Side-chain changes in a nanobody directed at a Polyangium PLAT/LH2 domain

The target is a PLAT/LH2 domain-containing protein from an unclassified Polyangium, possibly a single domain of it.

Target sequence: MARDYLISARTCSVEDADNDDSYIYLTINGSTGRLNNHHLHSPSRDDFETGATDVYRINAPNLGTIRNMIVRISGNDGWCFEWIKVTDVATGANWRVTYNAFIDGDSEWPPIVYCPLEGRHEGVCSAQ

Starting nanobody, numbered sequentially along the chain: QVQLVESGGGLVQPGGSLRLSCAASRSVSDFFYSGWYRQAPGKERESVASHFIGGSIKYADSVKGRFTISRDNAKNTVYLQMNSLKPEDTAVYYCTTLLSGEADFSWGQGTQVTVSS

Predicted structure:
């Protein structure tokens, strides 16, 4: 059964933190379902501005308890994010993962960030 | 942060009606999300009605056709009209909001609704 989830993402407040020319994809692995490579995008060009929090409404299968998240970037620009939070609207339950670093498809940073939660509601991400 | 004050709860017989109000300290037009949750003793909190930015409205299956969420922008108030009430609707009802650009829901203190003969 489909559920509404709210995804909140906080862009870092440092120089060049914003993402202007790349695609950000989120995978969420839950105990009962999965959101696979969802493109985080609004119809606006204001996504991921430095120091901003962006909120997205998505429909997904019931994910149950969130086990981990994977953030992937594709394109020529980077993105520095502080955290991503997922809220299950049906229950109000939420999970937050923290990175505080750049993700980039360039040679300086890996294009994939892994964020385990392992049964907790807060987790710390690492580059892959 | 948004301050939210619920009112309109009480004791009502099965088949009766109540209208819950949620007065907000910010314009309701600034909300990415606003809605009503309920929690009965020993049960998980559940969403009963949701109003998303852009005007989309969703209801829990258990209340569809009986409950209606609405808002009055001039009064900065969100409403829940509850008709054909059943004993299983007995719960504390909470108003909640999420401002655009924020990560955390704001919650009211809740108002008790009791449906009993």
């Amino acid at each position: 059964m489909a559920r509404d989830y709210l995804i909140s993402a906080r862009t870092c407040s440092v120089e060049d933190a914003d993402n202007d020319d790349s695609y950000i994809y989120l995978t969420i692995n839950g105990s009962t379902g999965r959101l696979n490579n969802h493109h985080l995008h609004s119809p606006s060009r204001d996504d991921f501005e430095t120091g901003a929090t962006d909120v997205y409404r998505i429909n997904a299968p019931n994910l149950g308890t969130i086990r981990n998240m994977i953030v992937r970037i594709s394109g020529n620009d980077g993105w520095c994010f502080e955290w991503i939070k997922v809220t299950d609207v049906a229950t109000g339950a939420n999970w937050r993962v923290t990175y505080n670093a750049f993700i980039d498809g360039d040679s300086e940073w890996p294009p994939i960030v892994y964020c385990p939660l392992e049964g907790r509601h807060e987790g710390v991400c690492s580059a892959q | 942060q948004v301050q939210l004050v619920e009112s309109g709860g009480g004791l009502v017989q099965p088949g009766g009606s109540l209208r819950l109000s949620c007065a907000a300290s910010r314009s309701v037009s600034d909300f990415f999300y606003s809605g009503w949750y309920r929690q009965a003793p020993g049960k998980e909190r559940e969403s009963v009605a949701s109003h998303f930015i852009g005007g989309s409205i969703k209801y829990a299956d258990s209340v569809k056709g009986r409950f209606t969420i609405s808002r009055d922008n001039a009064k900065n108030t969100v409403y829940l009209q509850m008709n054909s009430l059943k004993p299983e609707d007995t719960a504390v009802y909470y108003c909640t909001t999420l401002l655009s650009g924020e990560a955390d829901f704001s919650w009211g203190q809740g108002t008790q609704v009791t449906v009993s003969s």

All structures described here, and every gain, loss or tie in binding, are computational estimates rather than measurements.

The first variant changes the binder's CDR3: Leu98 to Tyr, Gly101 to Asp, Ala103 to Asn and Phe105 to Trp. Leu98 rests on the target's Val55, Gly101 grazes its Thr53 and Val55, Ala103 meets its Trp83, and Phe105 covers its Leu6 and Thr87. For this binder, the combination is predicted to hinder binding. No reliable complex emerges; all four residues grow, so crowding is a possible cause.

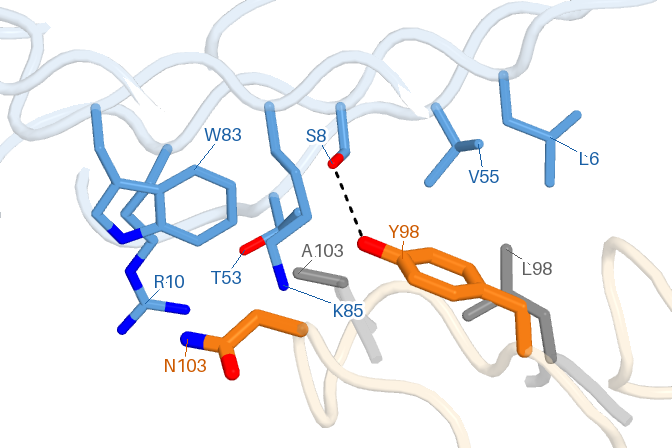
Ala103 to Asn and Leu98 to Tyr near the target's Val55 and Trp83, with old side chains gray, new ones orange and target residues blue. Throughout, dashed lines are the polar contacts of just the one model drawn; the description keeps to bonds found in a majority of the models.

The next variant takes Ser56 to Asp and Lys58 to Thr in CDR2, with Phe105 to Leu. Ser56 hydrogen-bonds to the target's Arg57, Lys58 pairs with the target's Asp4 but lies near that same arginine, and Phe105 covers the target's Leu6 and Thr87. This variant shows better predicted binding and becomes the running best. Asp56 forms a salt bridge with the target's Arg57, while Thr58 and Leu105 make only light contact. Placing an acid beside the arginine and removing a competing positive charge plausibly outweighs the lost Asp4 pairing, although no change is isolated.

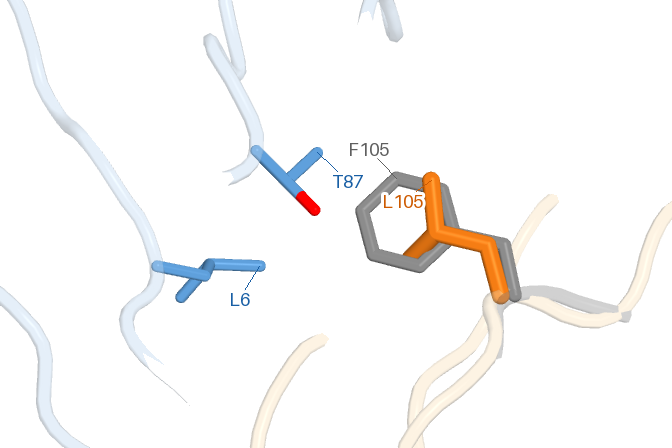
Phe105 to Leu beside the target's Leu6 and Thr87.

In CDR3, Glu102 only brushes the target's Ser8, Thr53 and Val55. Judged against the running best, Glu102 to Gly confers improved predicted binding, and it is kept. The glycine backbone hydrogen-bonds to the target's Ser8, though the binder's Leu98 loses its contact with the target's Val55. Removing an unpaired acid and freeing the backbone probably lets the loop settle against the strand.

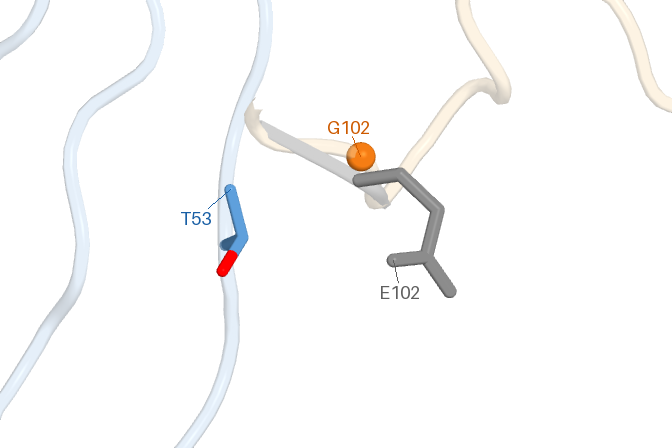
Glu102 to Gly near the target's Thr53.

Phe32 to Asn and Tyr33 to Asp, both in CDR1, are next combined with Asp56 to Asn. Phe32 lies across the target's Leu6, Val55, Tyr56 and Arg57, Tyr33 covers its Leu6 and Val89, and Asp56 pairs with its Arg57. Under these changes, predicted affinity moves sharply downward. The complex cannot be placed with confidence, perhaps because small polar groups now face a hydrophobic patch and the arginine has lost its counter-charge.

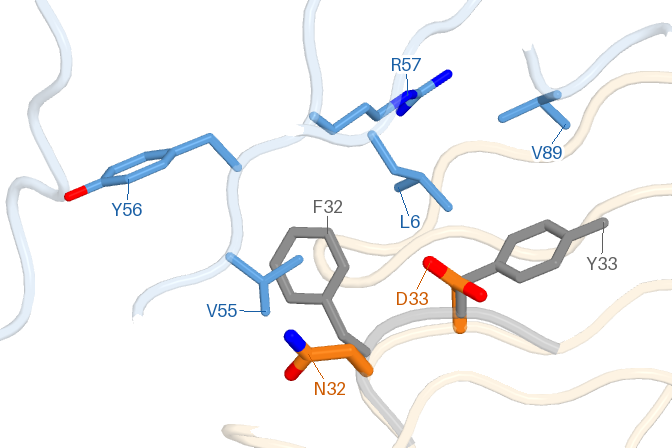
Phe32 to Asn and Tyr33 to Asp, overlaid on the earlier pose, near the target's Leu6, Val55 and Val89.

Another variant makes Tyr33 to Leu, Ile57 to Thr, Leu98 to Phe and Ser100 to Ile. Tyr33 touches the target's Leu6 and Val89, Leu98 now sits on its Leu6, Ser100 skims its Thr53 and Val55, and the binder's Ile57 has no lasting contact. As modeled, the set appears to enhance binding, and all four changes are carried forward. Leu33 keeps both partners and Phe98 spans the target's Leu6 and Val55, while Thr57 and Ile100 make no stable contact. Fuller hydrophobic coverage may explain the gain, even though the binder's Tyr37 stops packing on the target's Thr91 and Gly92, and the binder's Phe52 leaves the target's Leu6.

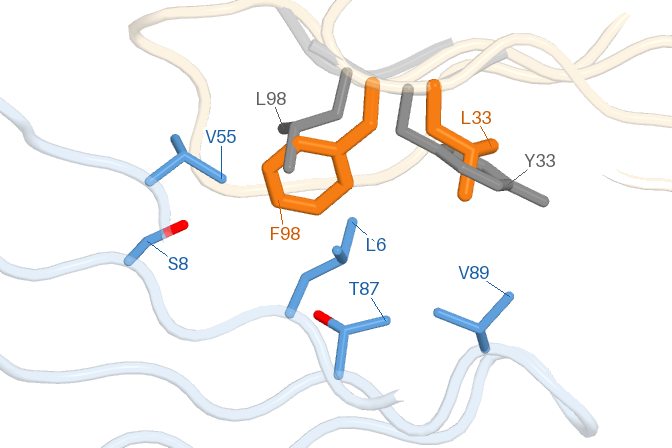
Leu98 to Phe and Tyr33 to Leu around the target's Leu6, Val55 and Val89.

Phe52 to Gln in CDR2 is then joined by Ala103 to Leu and Asp104 to Lys. Phe52 lies against the target's Asp4 and Arg57, Ala103 against its Trp83, and Asp104 forms a salt bridge with its Lys85. For this binder, the three changes are expected to hinder binding severely. No dependable pose results. Setting lysine against lysine is a likely liability, as is losing the aromatic ring.

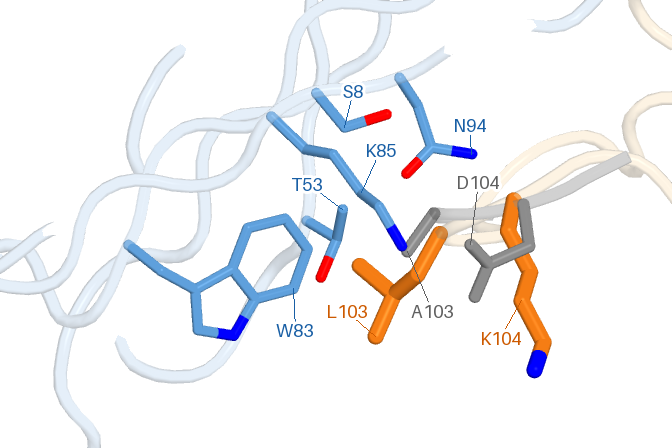
Ala103 to Leu and Asp104 to Lys, overlaid on the earlier pose, near the target's Trp83 and Lys85.

The following variant carries Phe32 to Tyr, Asp56 to Glu and Thr58 to Ile. All three original residues touch the target's Arg57: Phe32 as part of its broad contact, Asp56 through charge, and Thr58 faintly. The variant shows essentially unchanged predicted binding and is not adopted. Tyr32 gives up the target's Tyr56 but hydrogen-bonds to the backbone of its Arg57, Glu56 retains the salt bridge, and Ile58 stays peripheral. Preserving both ring and charge seems to suffice.

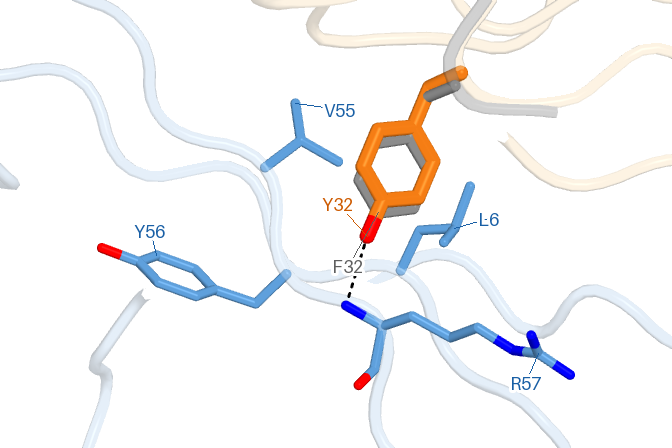
Phe32 to Tyr beside the target's Leu6, Val55, Tyr56 and Arg57.

Next come Leu33 to Asn, Phe52 to Leu, Thr58 to Ser and Phe98 to Pro. Leu33 and Phe98 share the target's Leu6, while Phe52 and, weakly, Thr58 meet its Asp4 and Arg57. Judged against the running best, these changes confer greatly diminished predicted binding. The pose becomes uncertain, probably because so much nonpolar surface disappears at once; proline may also distort CDR3.

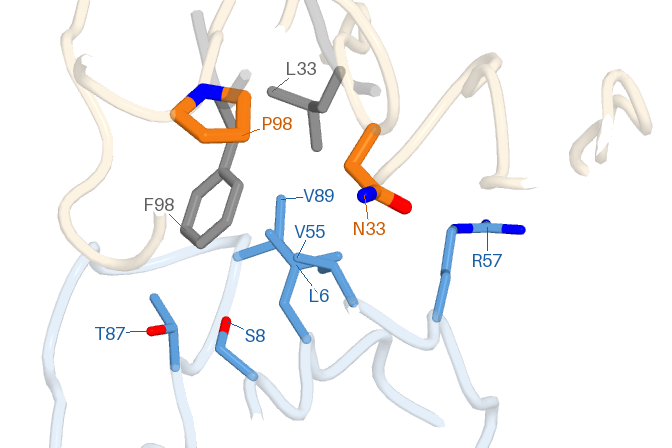
Leu33 to Asn and Phe98 to Pro near the target's Leu6, Val55 and Val89.

Leu99 to Trp alters a CDR3 residue at the fringe of the target's Val55. Under this change, the modeled affinity moves downward. Tryptophan makes the same marginal contact, so the contacts do not explain the decline.

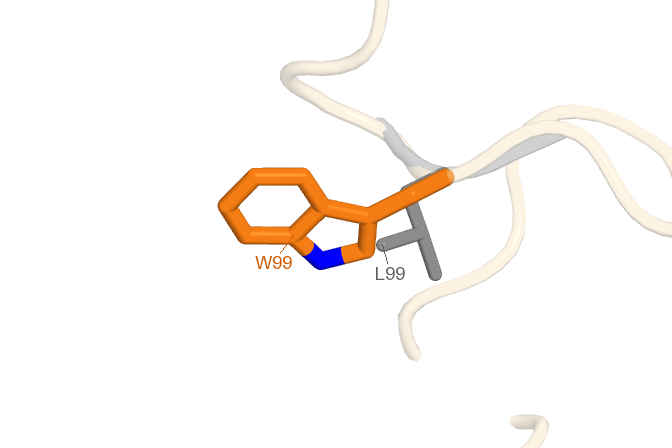
Leu99 to Trp, with no target residue near enough to be drawn.

Leu105 to Thr replaces a side chain that now rests on the target's Thr87. In the model, this single change appears to impair binding greatly. Thr105 loses that contact and only grazes the target's Lys85. The binder's Gly102 also loses its hydrogen bond to the target's Ser8, and new contacts from the binder's Tyr37 and Ala103 do not compensate. A shorter, more polar residue seemingly lets CDR3 shift.

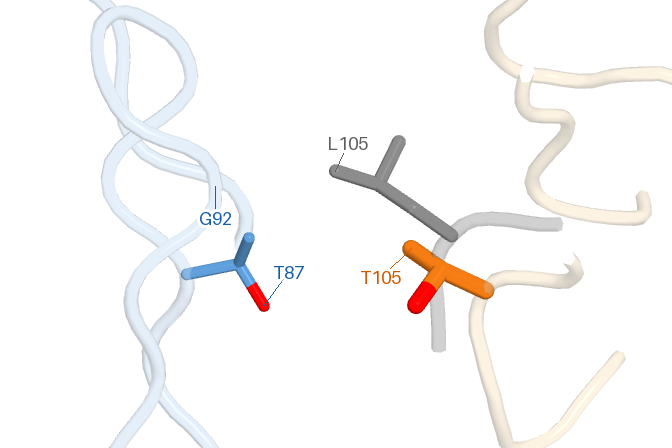
Leu105 to Thr near the target's Thr87 and Gly92.

Phe32 to Trp, Phe52 to Gln and Asp56 to Trp together replace three residues that surround the target's Arg57. For this binder, they are predicted to hinder binding strongly. No trustworthy arrangement is found. The arginine loses both an acid and a neighboring ring, and two tryptophans may be hard to accommodate.

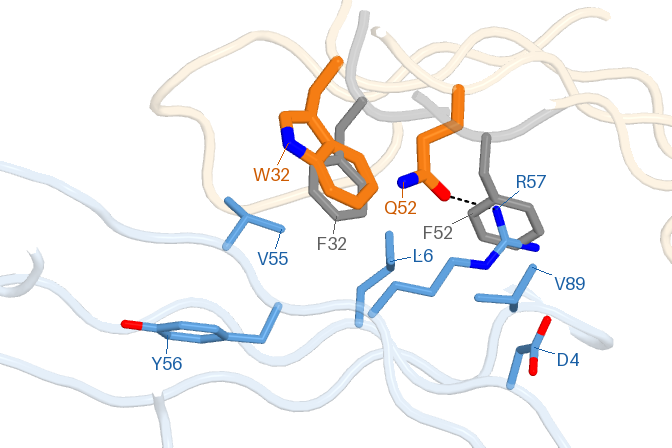
Phe32 to Trp and Phe52 to Gln around the target's Asp4, Leu6 and Arg57.

Phe32 to Tyr returns with Thr58 to His, Ala103 to Tyr and Asp104 to Glu. Phe32 and Thr58 flank the target's Arg57, while Ala103 and Asp104 engage its Trp83 and Lys85. This variant shows much poorer computed binding. Yet Tyr32 behaves as before, His58 brushes the target's Asp4, Glu104 keeps the salt bridge, and Tyr103 adds packing and a backbone hydrogen bond to the target's Lys85. These contacts do not account for the loss, though the earlier tolerance of Tyr32 points toward the other changes.

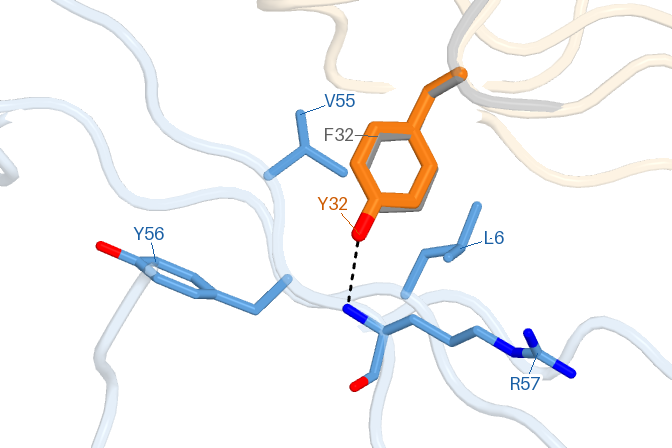
Phe32 to Tyr against the target's Leu6, Val55, Tyr56 and Arg57.

A further variant combines Phe32 to His, Ser50 to Asp, Asp56 to Glu and Thr58 to Val. Ser50, in CDR2, lightly touches the target's Val89, and the other three adjoin its Arg57. Judged against the running best, the set confers far weaker predicted binding, with no well-defined pose. Since Glu56 was tolerated earlier, likelier causes are the more polar ring at 32 and a charge beside the target's valine.

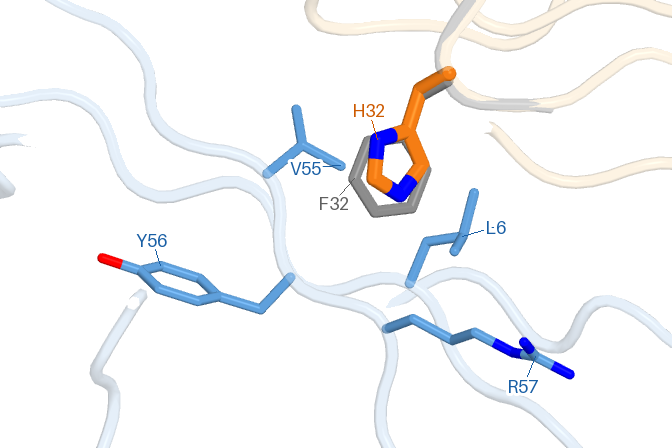
Phe32 to His, overlaid on the earlier pose, beside the target's Leu6, Val55, Tyr56 and Arg57.

Phe52 to Trp, Asp56 to Pro and Thr58 to Glu alter the CDR2 residues facing the target's Asp4 and Arg57, while Phe98 to Thr alters the ring over its Leu6 and Val55. Under these changes, expected affinity falls steeply. The docking is unresolved. The lost salt bridge, reduced hydrophobic cover and an acid near the target's Asp4 could each contribute.

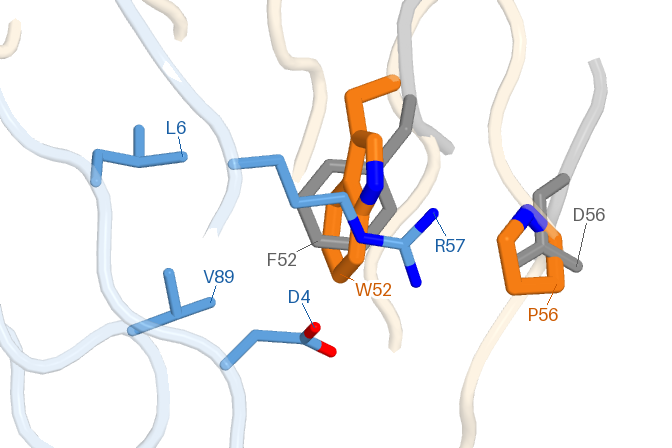
Phe52 to Trp and Asp56 to Pro, overlaid on the earlier pose, near the target's Asp4 and Arg57.

Thr58 to Val, made alone, concerns a residue only glancing off the target's Asp4 and Arg57. As modeled, it appears to leave binding unaffected, and threonine stays. Valine makes the same slight contacts, suggesting that the hydroxyl matters little.

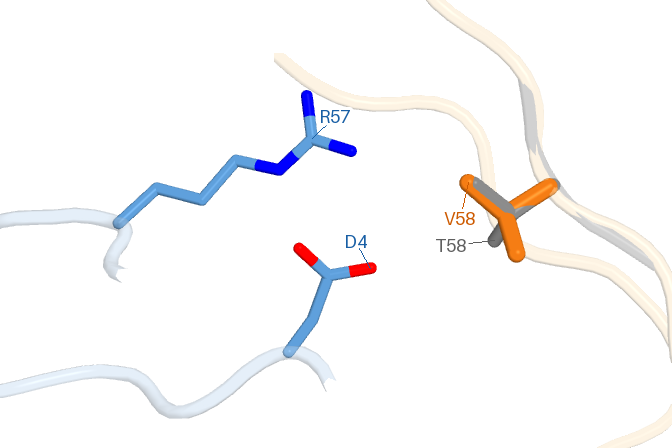
Thr58 to Val beside the target's Asp4 and Arg57.

Ile100 to Leu, Gly102 to Tyr and Ala103 to Glu all fall in CDR3. Ile100 has no persistent partner, Gly102 bonds to the target's Ser8, and Ala103 rests on its Trp83. For this binder, the combination is predicted to hinder binding markedly. Leu100 remains free, and Glu103 keeps its packing while gaining a salt bridge to the target's Arg96, but Tyr102 loses the backbone hydrogen bond. This fits the earlier indication that a side chain at 102 keeps the loop from settling.

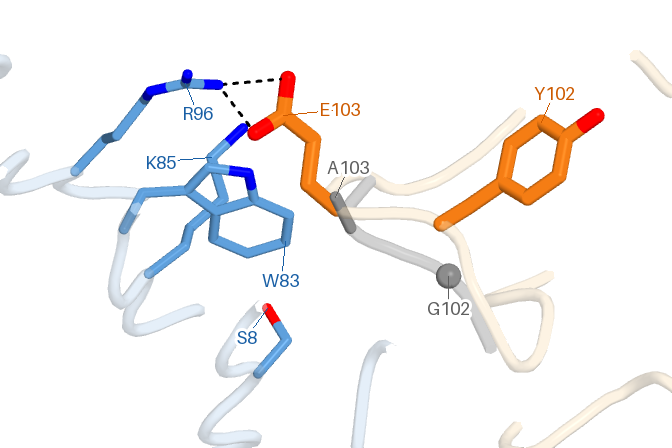
Ala103 to Glu and Gly102 to Tyr near the target's Ser8, Trp83 and Arg96.

The best design overall carries Tyr33 to Leu, Ser56 to Asp, Ile57 to Thr, Lys58 to Thr, Leu98 to Phe, Ser100 to Ile, Glu102 to Gly and Phe105 to Leu. Its interface is modeled with confidence, and its predicted binding far exceeds that of the starting nanobody.

Final sequence: QVQLVESGGGLVQPGGSLRLSCAASRSVSDFFLSGWYRQAPGKERESVASHFIGGDTTYADSVKGRFTISRDNAKNTVYLQMNSLKPEDTAVYYCTTFLIGGADLSWGQGTQVTVSS

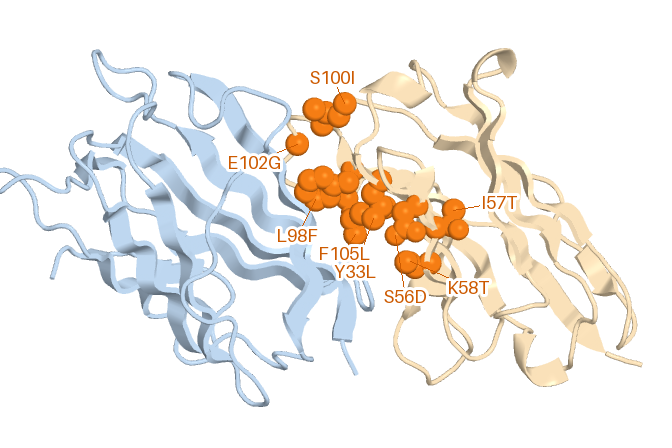
The final complex, with the target pale blue, the binder pale orange and side chains that differ from the start shown as orange spheres.

The predictions favor hydrophobic cover over the target's Leu6, Val55 and Val89, supplied by the binder's Phe32 (or Tyr), Leu33 and Phe98. They favor an acid at binder position 56 and Phe52 against the target's Arg57, with a modest, uncharged residue such as Thr or Val at 58. In CDR3, the preferred arrangement sets Gly102 against the target's Ser8, a small Ala103 on its Trp83, Asp104 opposite its Lys85 and Leu105 on its Thr87. The framework residues Tyr37 and Ser47, never varied, hydrogen-bond to the backbone of the target's Val89 and Ala90. The single changes argue most directly against Glu at 102, Thr at 105 and Trp at 99. The combined changes suggest, less firmly, avoiding polar replacements over the hydrophobic patch, positive charges facing the target's Arg57 or Lys85, and added bulk at binder positions 102 and 103.